Designing a Minibinder for Luminal-Binding Protein 3-like

The target is luminal-binding protein 3-like from green plants (Viridiplantae), possibly a single domain of it: MVKEAEMFAEEDKKIKESINAKNRFENYVYNMKSTINDKDKLADKIESDDKEMMESALKEAMEWLDDNQKAEKEDFDEKLKELEQVCNPIIKKVYDKSGGARSPSESDDDDDNIHEL

The starting minibinder is: NSMSEEEKEAMKKLRISILIIFMLILELIKKISGGEDDAASEKAFKSFKKKLKKMSYDELQKIKKDLEALKKALKKAQ

This is the structural model for those sequences.
């Protein structure tokens, strides 16, 4: 009886941890989508190739979420980590550039953007 | 030889998918080696992107498979 209550409490804790991890993942996805699509934030400051990579990664993350609503905490944390590894360096680059003048090294891909697509 | 718009879009999506995998590999390598220079990683990424533009569909599919295997191996070595 005490052991049974402890088992239910442990299962409830795992469910709460999964929901919390899912919420962190969802919040990152929605916040990042808002950031890259809002002209008052970063929408006009992200290089087109970088934006396409972020949009592709975010789209894949949302599709995975739709198929994995009841995943474990570790699954959500791993997906979030991979998504952050794609998006955070790009955001940092834009933020560092926005703190001053445009970086010449970031503009050297303009010709590639015209012809790559 | 001209490609259809559908073929151009499929090639672009394939290159983007490959670039994402490559970026994740670069992060795994930095973690294993103790946090390397971001400038070196950015240069490697730009060089790889230019190489992908010259590859055929079959070459892109092969490199995608190879990079997925490399990513998996690096995660185990971590």
């Amino acid at each position: 009886m005490v052991k049974e209550a402890e088992m239910f409490a442990e299962e409830d804790k795992k469910i709460k941890e999964s929901i919390n991890a899912k919420n962190r993942f969802e919040n990152y996805v929605y916040n990042m989508k808002s950031t890259i699509n809002d002209k008052d934030k970063l929408a006009d400051k992200i290089e087109s190739d970088d934006k396409e990579m972020m949009e592709s990664a975010l789209k894949e993350a949302m599709e995975w979420l739709d198929d994995n609503q009841k995943a474990e905490k570790e699954d959500f944390d791993e997906k979030l980590k991979e998504l952050e590894q794609v998006c955070n360096p790009i955001i940092k680059k834009v933020y560092d550039k926005s703190g001053g003048a445009r970086s010449p090294s970031e503009s050297d891909d303009d010709d590639d953007n015209i012809h790559e697509l | 030889n001209s490609m259809s718009e559908e073929e151009k879009e499929a090639m672009k999506k394939l290159r983007i998918s490959i670039l994402i995998i490559f970026m994740l590999i670069l992060e795994l390598i930095k973690k294993i080696s103790g946090g390397e220079d971001d400038a070196a990683s950015e240069k490697a990424f730009k060089s790889f992107k230019k190489k992908l533009k010259k590859m055929s569909y079959d070459e892109l599919q092969k490199i995608k498979k190879d990079l997925e295997a490399l990513k998996k191996a690096l995660k185990k070595a971590q």

Every structure and outcome below is a model's prediction, and none has been checked by experiment.

Q: With the starting design as the parent, what do the binder substitutions R15V, E42L and K75R do?

A: Predicted affinity falls sharply. In the parent, R15 on helix 1 grazes target E116, E42 on helix 2 grazes target K93, and K75 on helix 3 forms salt bridges with target E78 and E82. The model cannot place the mutant reliably, so the cause is unclear, though arginine at least keeps the positive charge.

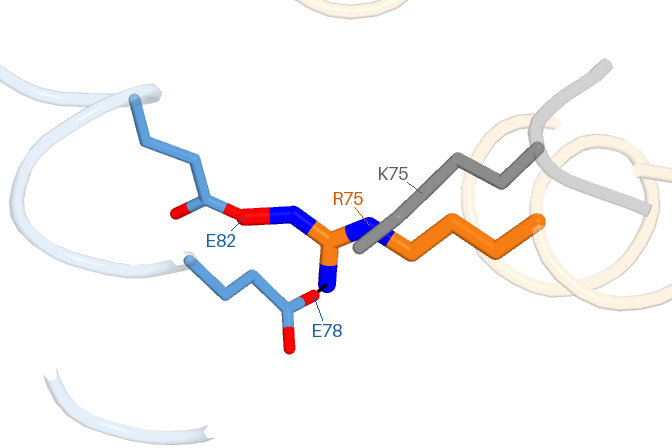
K75R beside target E78 and E82, with the old side chain gray, the new one orange and target residues blue. Dashes in these pictures mark polar contacts in a single prediction; the text follows the consensus of the predictions, so the two can differ.

Q: What happens with K12A, K50N and K53G?

A: This mutant is less likely to bind, by the model. The parent's K12, on helix 1, pairs with target E52, while on helix 2 K50 brushes target D112 and K53 rests against target E116. No dependable pose emerges. Removing positive charge near these acidic residues may be costly.

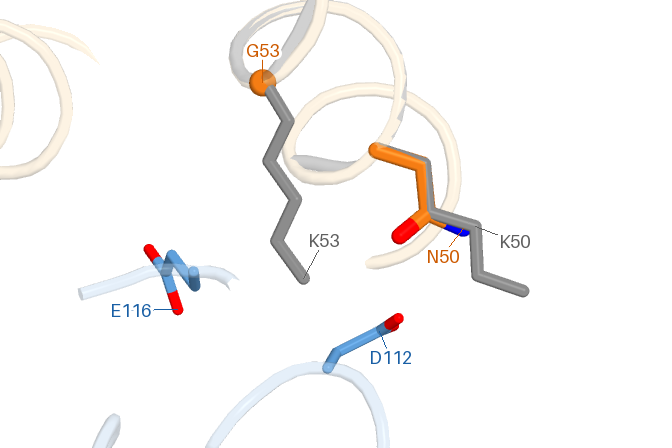
K53G and K50N on the parent's pose, with target D112 and E116.

Q: What if K50N comes with K31P instead?

A: The modelled interaction is about as strong as before, and the parent stays. K31 on helix 1 sits near a like charge, target K81. The pose shifts, and neither P31 nor N50 holds a steady contact. Relief from repulsion might offset proline's strain on the helix.

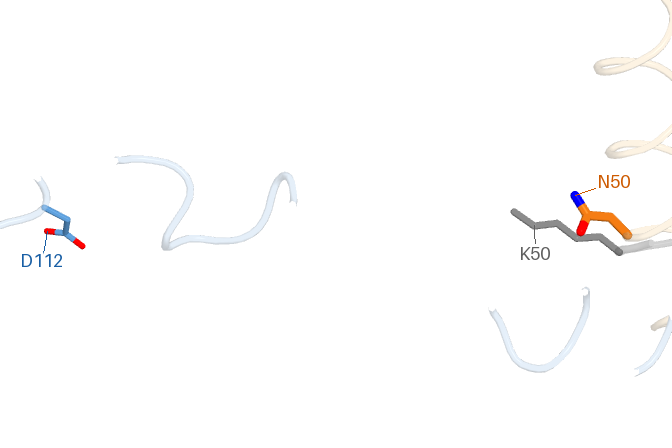
K50N with target D112.

Q: How does the binder take I16V, E42M and K49I?

A: They are predicted to diminish binding greatly. The parent's I16, on helix 1, lies against target M53, K49 on helix 2 pairs with target D49, and E42 just reaches target K93. The mutant's placement is uncertain. A shorter side chain at 16 and the loss of charge at 49 are both plausible causes.

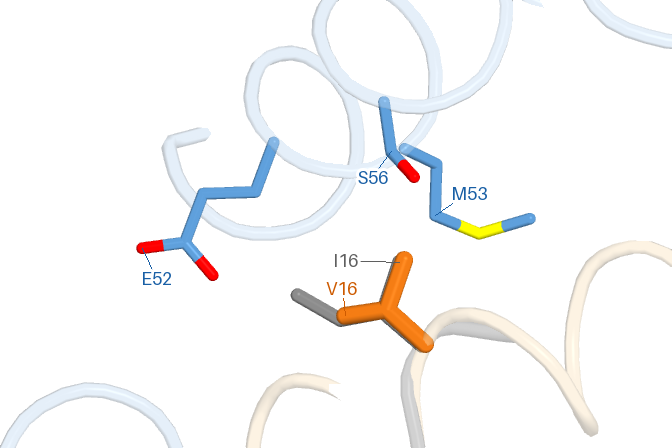
I16V on the parent's pose, with target E52, M53 and S56.

Q: And K12A together with K75E?

A: The modelled interaction gets much weaker. Alanine cannot keep the salt bridge to target E52, and glutamate brings negative charge to where lysine paired with target E78 and E82. Repulsion is a reasonable inference, although no trustworthy pose confirms it.

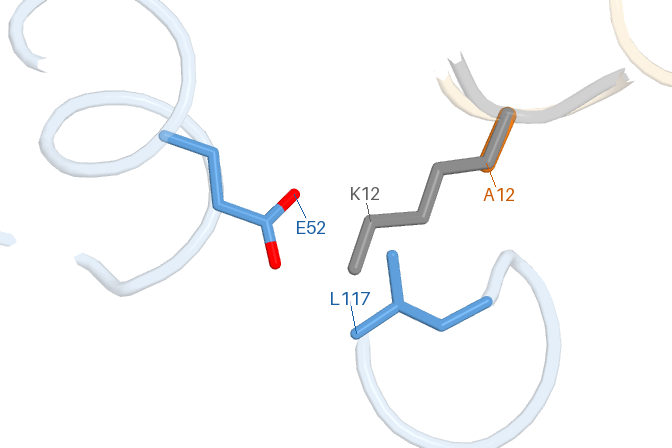
K12A on the parent's pose, with target E52 and L117.

Q: What comes of the tyrosines in K12Y, L24Y and K53Y?

A: Predicted affinity falls, and the model settles on no clear pose. In the parent, K12 pairs with target E52, K53 leans on target E116, and L24 on helix 1 nestles against target E82 and V86. Tyrosine lacks lysine's charge and may be too bulky at 24.

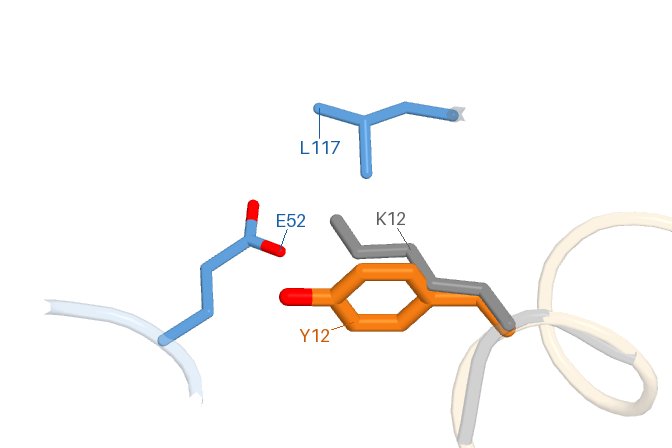
K12Y on the parent's pose, with target E52 and L117.

Q: What about E27Q with S41V?

A: The pair is predicted to boost binding greatly, and this mutant becomes the parent. On helix 1, Q27 lies against target Q85 just as E27 did. Position 41, on helix 2, has no steady contact before or after. The pose shifts, and binder M23 leaves target M53 and V86.

These contacts do not explain the gain. Dropping a negative charge near an acidic surface may help, or valine may alter how the helices sit, but neither substitution is tested alone.

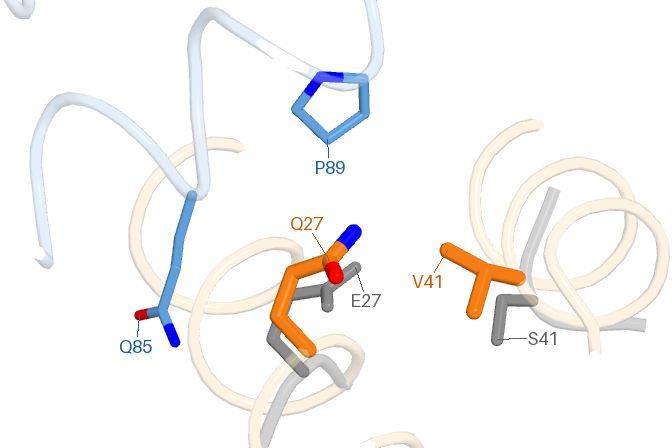
E27Q and S41V with target Q85 and P89.

Q: How do L24H and E42T fare on this parent?

A: The mutant is less likely to bind, by the model. H24 keeps leucine's contacts with target E82, Q85 and V86 and adds a hydrogen bond to the E82 backbone, while binder L19 gains contact with target M53. T42 loses the salt bridge that E42 makes with target K93 in this parent. An added hydrogen bond evidently guarantees nothing, and a polar ring may suit V86 poorly.

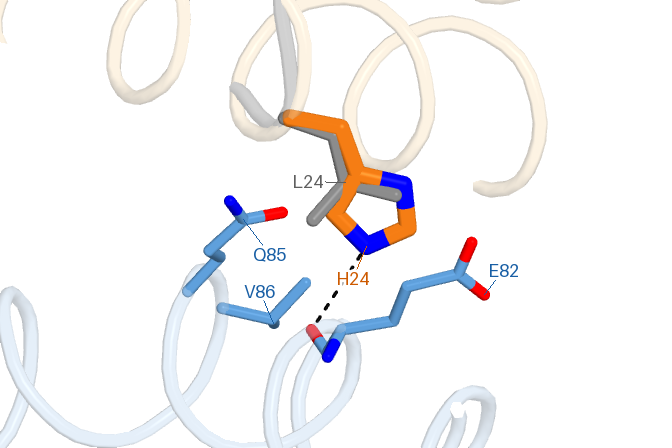
L24H with target E82, Q85 and V86, the old binder overlaid on the new pose.

Q: What follows from D38V and K71G?

A: Predicted affinity drops steeply, leaving no reliable pose. The parent's D38, on helix 2, pairs with target K92, and K71, on helix 3, with target E82. Neither replacement can form a salt bridge, and glycine may also loosen its helix.

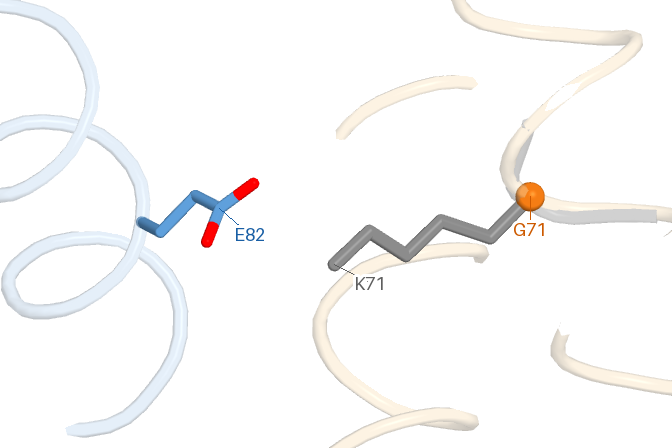
K71G on the parent's pose, with target E82.

Q: What do E6A, K12R and L24I, all on helix 1, do together?

A: The modelled interaction gets stronger, and all three pass into the new parent. Position 6 has no steady contact either way. R12 keeps the salt bridge to target E52, and I24 keeps the contacts with target E82, Q85 and V86. Binder I16 now also touches target E52, Q27 reaches target P89, and K75 settles against target E82. Similar chemistry in a different shape may seat the binder more snugly, though the credit cannot be divided.

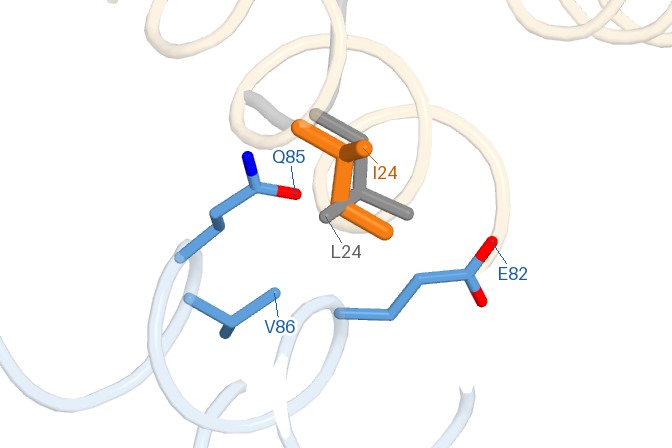
L24I with target E82, Q85 and V86.

Q: Where do E42D, K71Y and K75R lead?

A: To a large fall in predicted affinity, with the binder in a different pose. Y71 leaves target E82 for target M7, F8 and D12, hydrogen bonding to D12 and the A9 backbone. R75 leaves target E78 and E82, touching A9 and pairing with E11 and D12. D42 trades target K93 for K70. The original lysines may help hold the binder at its site, and these new contacts do not compensate.

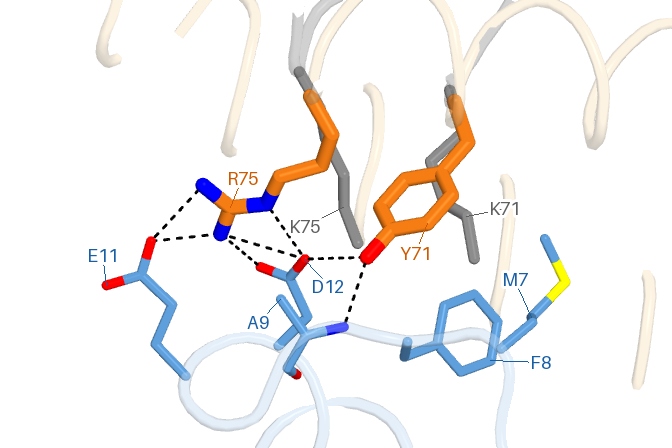
K75R and K71Y with target M7, F8, A9, E11 and D12, the old binder overlaid on the new pose.

Q: What is the effect of N1S and I25V?

A: Predicted affinity holds about level, so the parent is kept. Neither position 1, in the opening loop, nor position 25, on helix 1, steadily touches the target before or after. Binder M23 regains target M53, to no evident benefit.

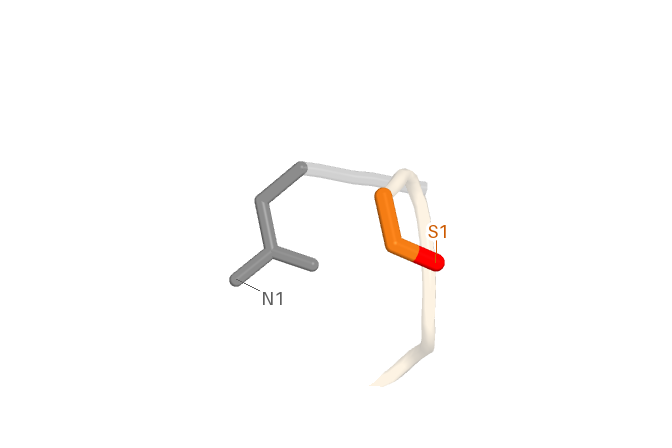
N1S, with the old binder overlaid on the new pose and no target residue close enough to draw.

Q: How about I24S and K71N?

A: By the model, this mutant is far less likely to bind, and its pose is unresolved. Serine offers little of the nonpolar surface that isoleucine lays against target E82, Q85 and V86. Asparagine lacks the charge K71 presents to target E82. Either loss could matter.

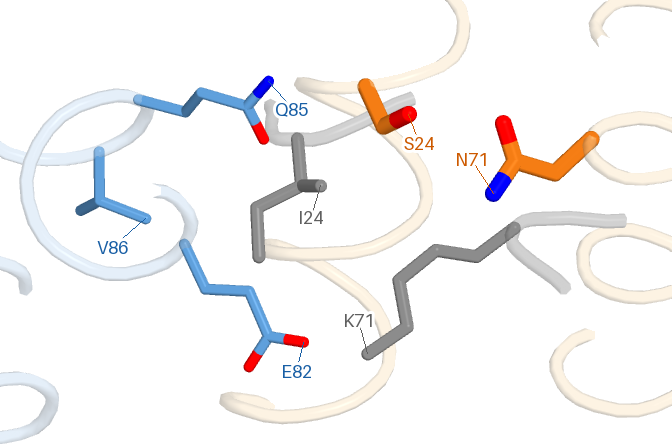
I24S and K71N with target E82, Q85 and V86.

Q: What happens when helix 2 carries D38E and F45W?

A: The modelled interaction gets weaker. E38 still pairs with target K92, and W45 meets target M53 as F45 did, but the pose shifts. Binder L19 and M23 gain target M53, and M23 reaches P89, while binder I20 loses target S56 and A57 and E42 loses target K93. The larger ring may nudge helix 1 out of place.

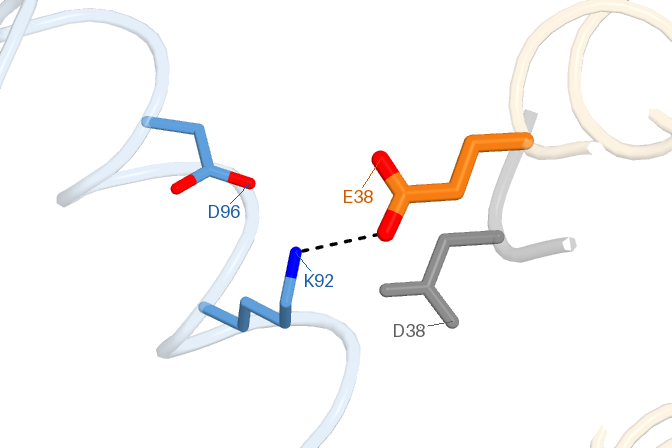
D38E with target K92 and D96.

Q: And on helix 3, Q61E with L67V?

A: The mutant is about as likely to bind, by the model, and is not carried forward. Neither position has a steady target contact in either design, which probably explains the tolerance.

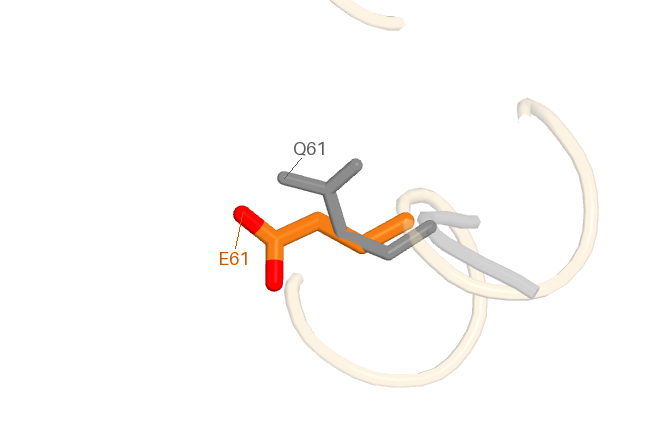
Q61E, with no target residue close enough to draw.

Q: What do I24M, K49S and K75F bring?

A: They are predicted to diminish binding severely, and no credible pose results. Serine and phenylalanine cannot reproduce the salt bridges from K49 to target D49 and from K75 to target E78 and E82. Methionine stays nonpolar but is more flexible than isoleucine, so its fit against target V86 may differ.

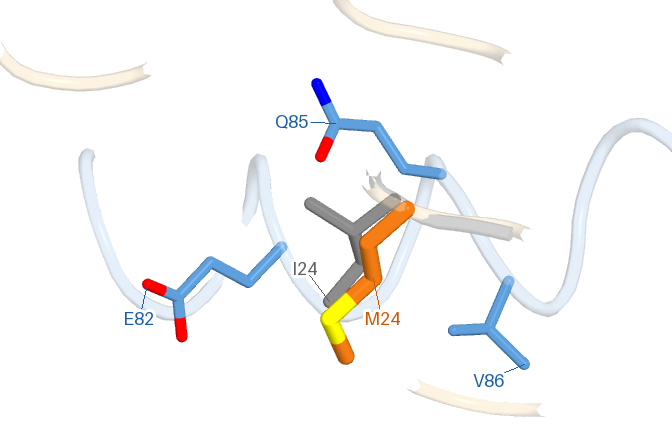
I24M with target E82, Q85 and V86.

Q: What if an isoleucine and a positive charge trade places, as in R12I and I24K?

A: Predicted affinity plunges, and the model cannot position the binder with confidence. I12 cannot pair with target E52. K24 might seem suited to target E82, but it also brings charge to where isoleucine covers target V86, which may be costly.

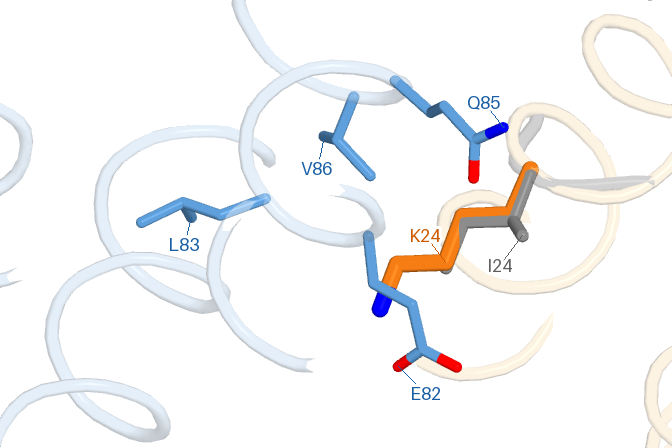
I24K on the parent's pose, with target E82, L83, Q85 and V86.

Q: How does the binder respond to R12Q, D38E and E42G?

A: The modelled interaction is essentially unchanged, and the parent remains. Q12 replaces the salt bridge to target E52 with hydrogen bonds to D49 and E52. E38 gives up target K92 and only skims P89, and G42 loses target K93. Binder L19 gains target M53, and I20 gains V86. These salt bridges therefore seem replaceable, at least in this combination.

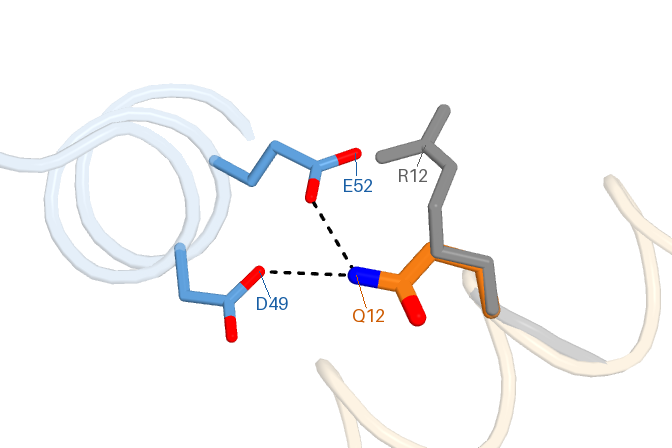
R12Q with target D49 and E52, the old binder overlaid on the new pose.

Q: What results from I20V, Q27T and D38W?

A: Predicted affinity falls. On helix 1, V20 keeps target M53 and gains V86 but loses S56 and A57. T27 stays against target Q85, hydrogen bonding to its backbone, but loses P89. W38 exchanges the salt bridge for close contact with target P89 and K92. Binder L19 and L28 gain target M53 and Q85 respectively, while K75 no longer rests against E82. The shorter side chains may fill the site less well.

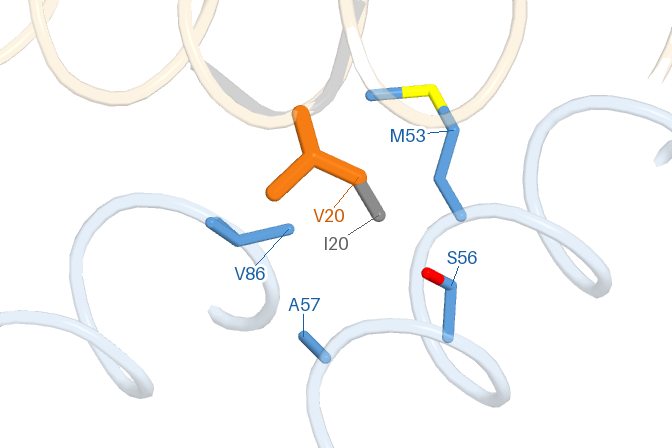
I20V with target M53, S56, A57 and V86, the old binder overlaid on the new pose.

The best design overall carries E6A, K12R, L24I, E27Q and S41V. Its interface is confidently modelled, and its predicted affinity is far above that of the start: NSMSEAEKEAMRKLRISILIIFMIILQLIKKISGGEDDAAVEKAFKSFKKKLKKMSYDELQKIKKDLEALKKALKKAQ

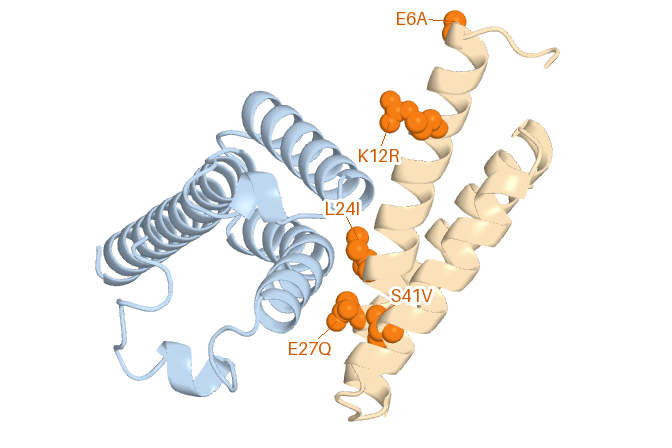
The final complex, with the target pale blue, the binder pale orange and the side chains that differ from the start as orange spheres.

So what does this target want? The predictions favor a nonpolar core, with binder I16, I20 and F45 against target M53, I20 also reaching S56 and A57, and I24 against target E82, Q85 and V86. Beside it, they favor neutral Q27 against target Q85 and P89.

Around that core, they favor binder lysines facing acids: K49 at target D49, K71 at E82, and K75 at E78 and E82. Position 12 appears to need a long polar side chain that can bond to target E52, such as arginine, lysine or glutamine. Binder D38 and E42 pair with target K92 and K93, but seem more negotiable.

The predictions argue against replacing the lysines at 49, 71 and 75, even with arginine at 75, against shrinking 16 or 20 or enlarging 45, and against polar or aromatic side chains at 24. Since every mutant combines substitutions, each of these preferences is an inference.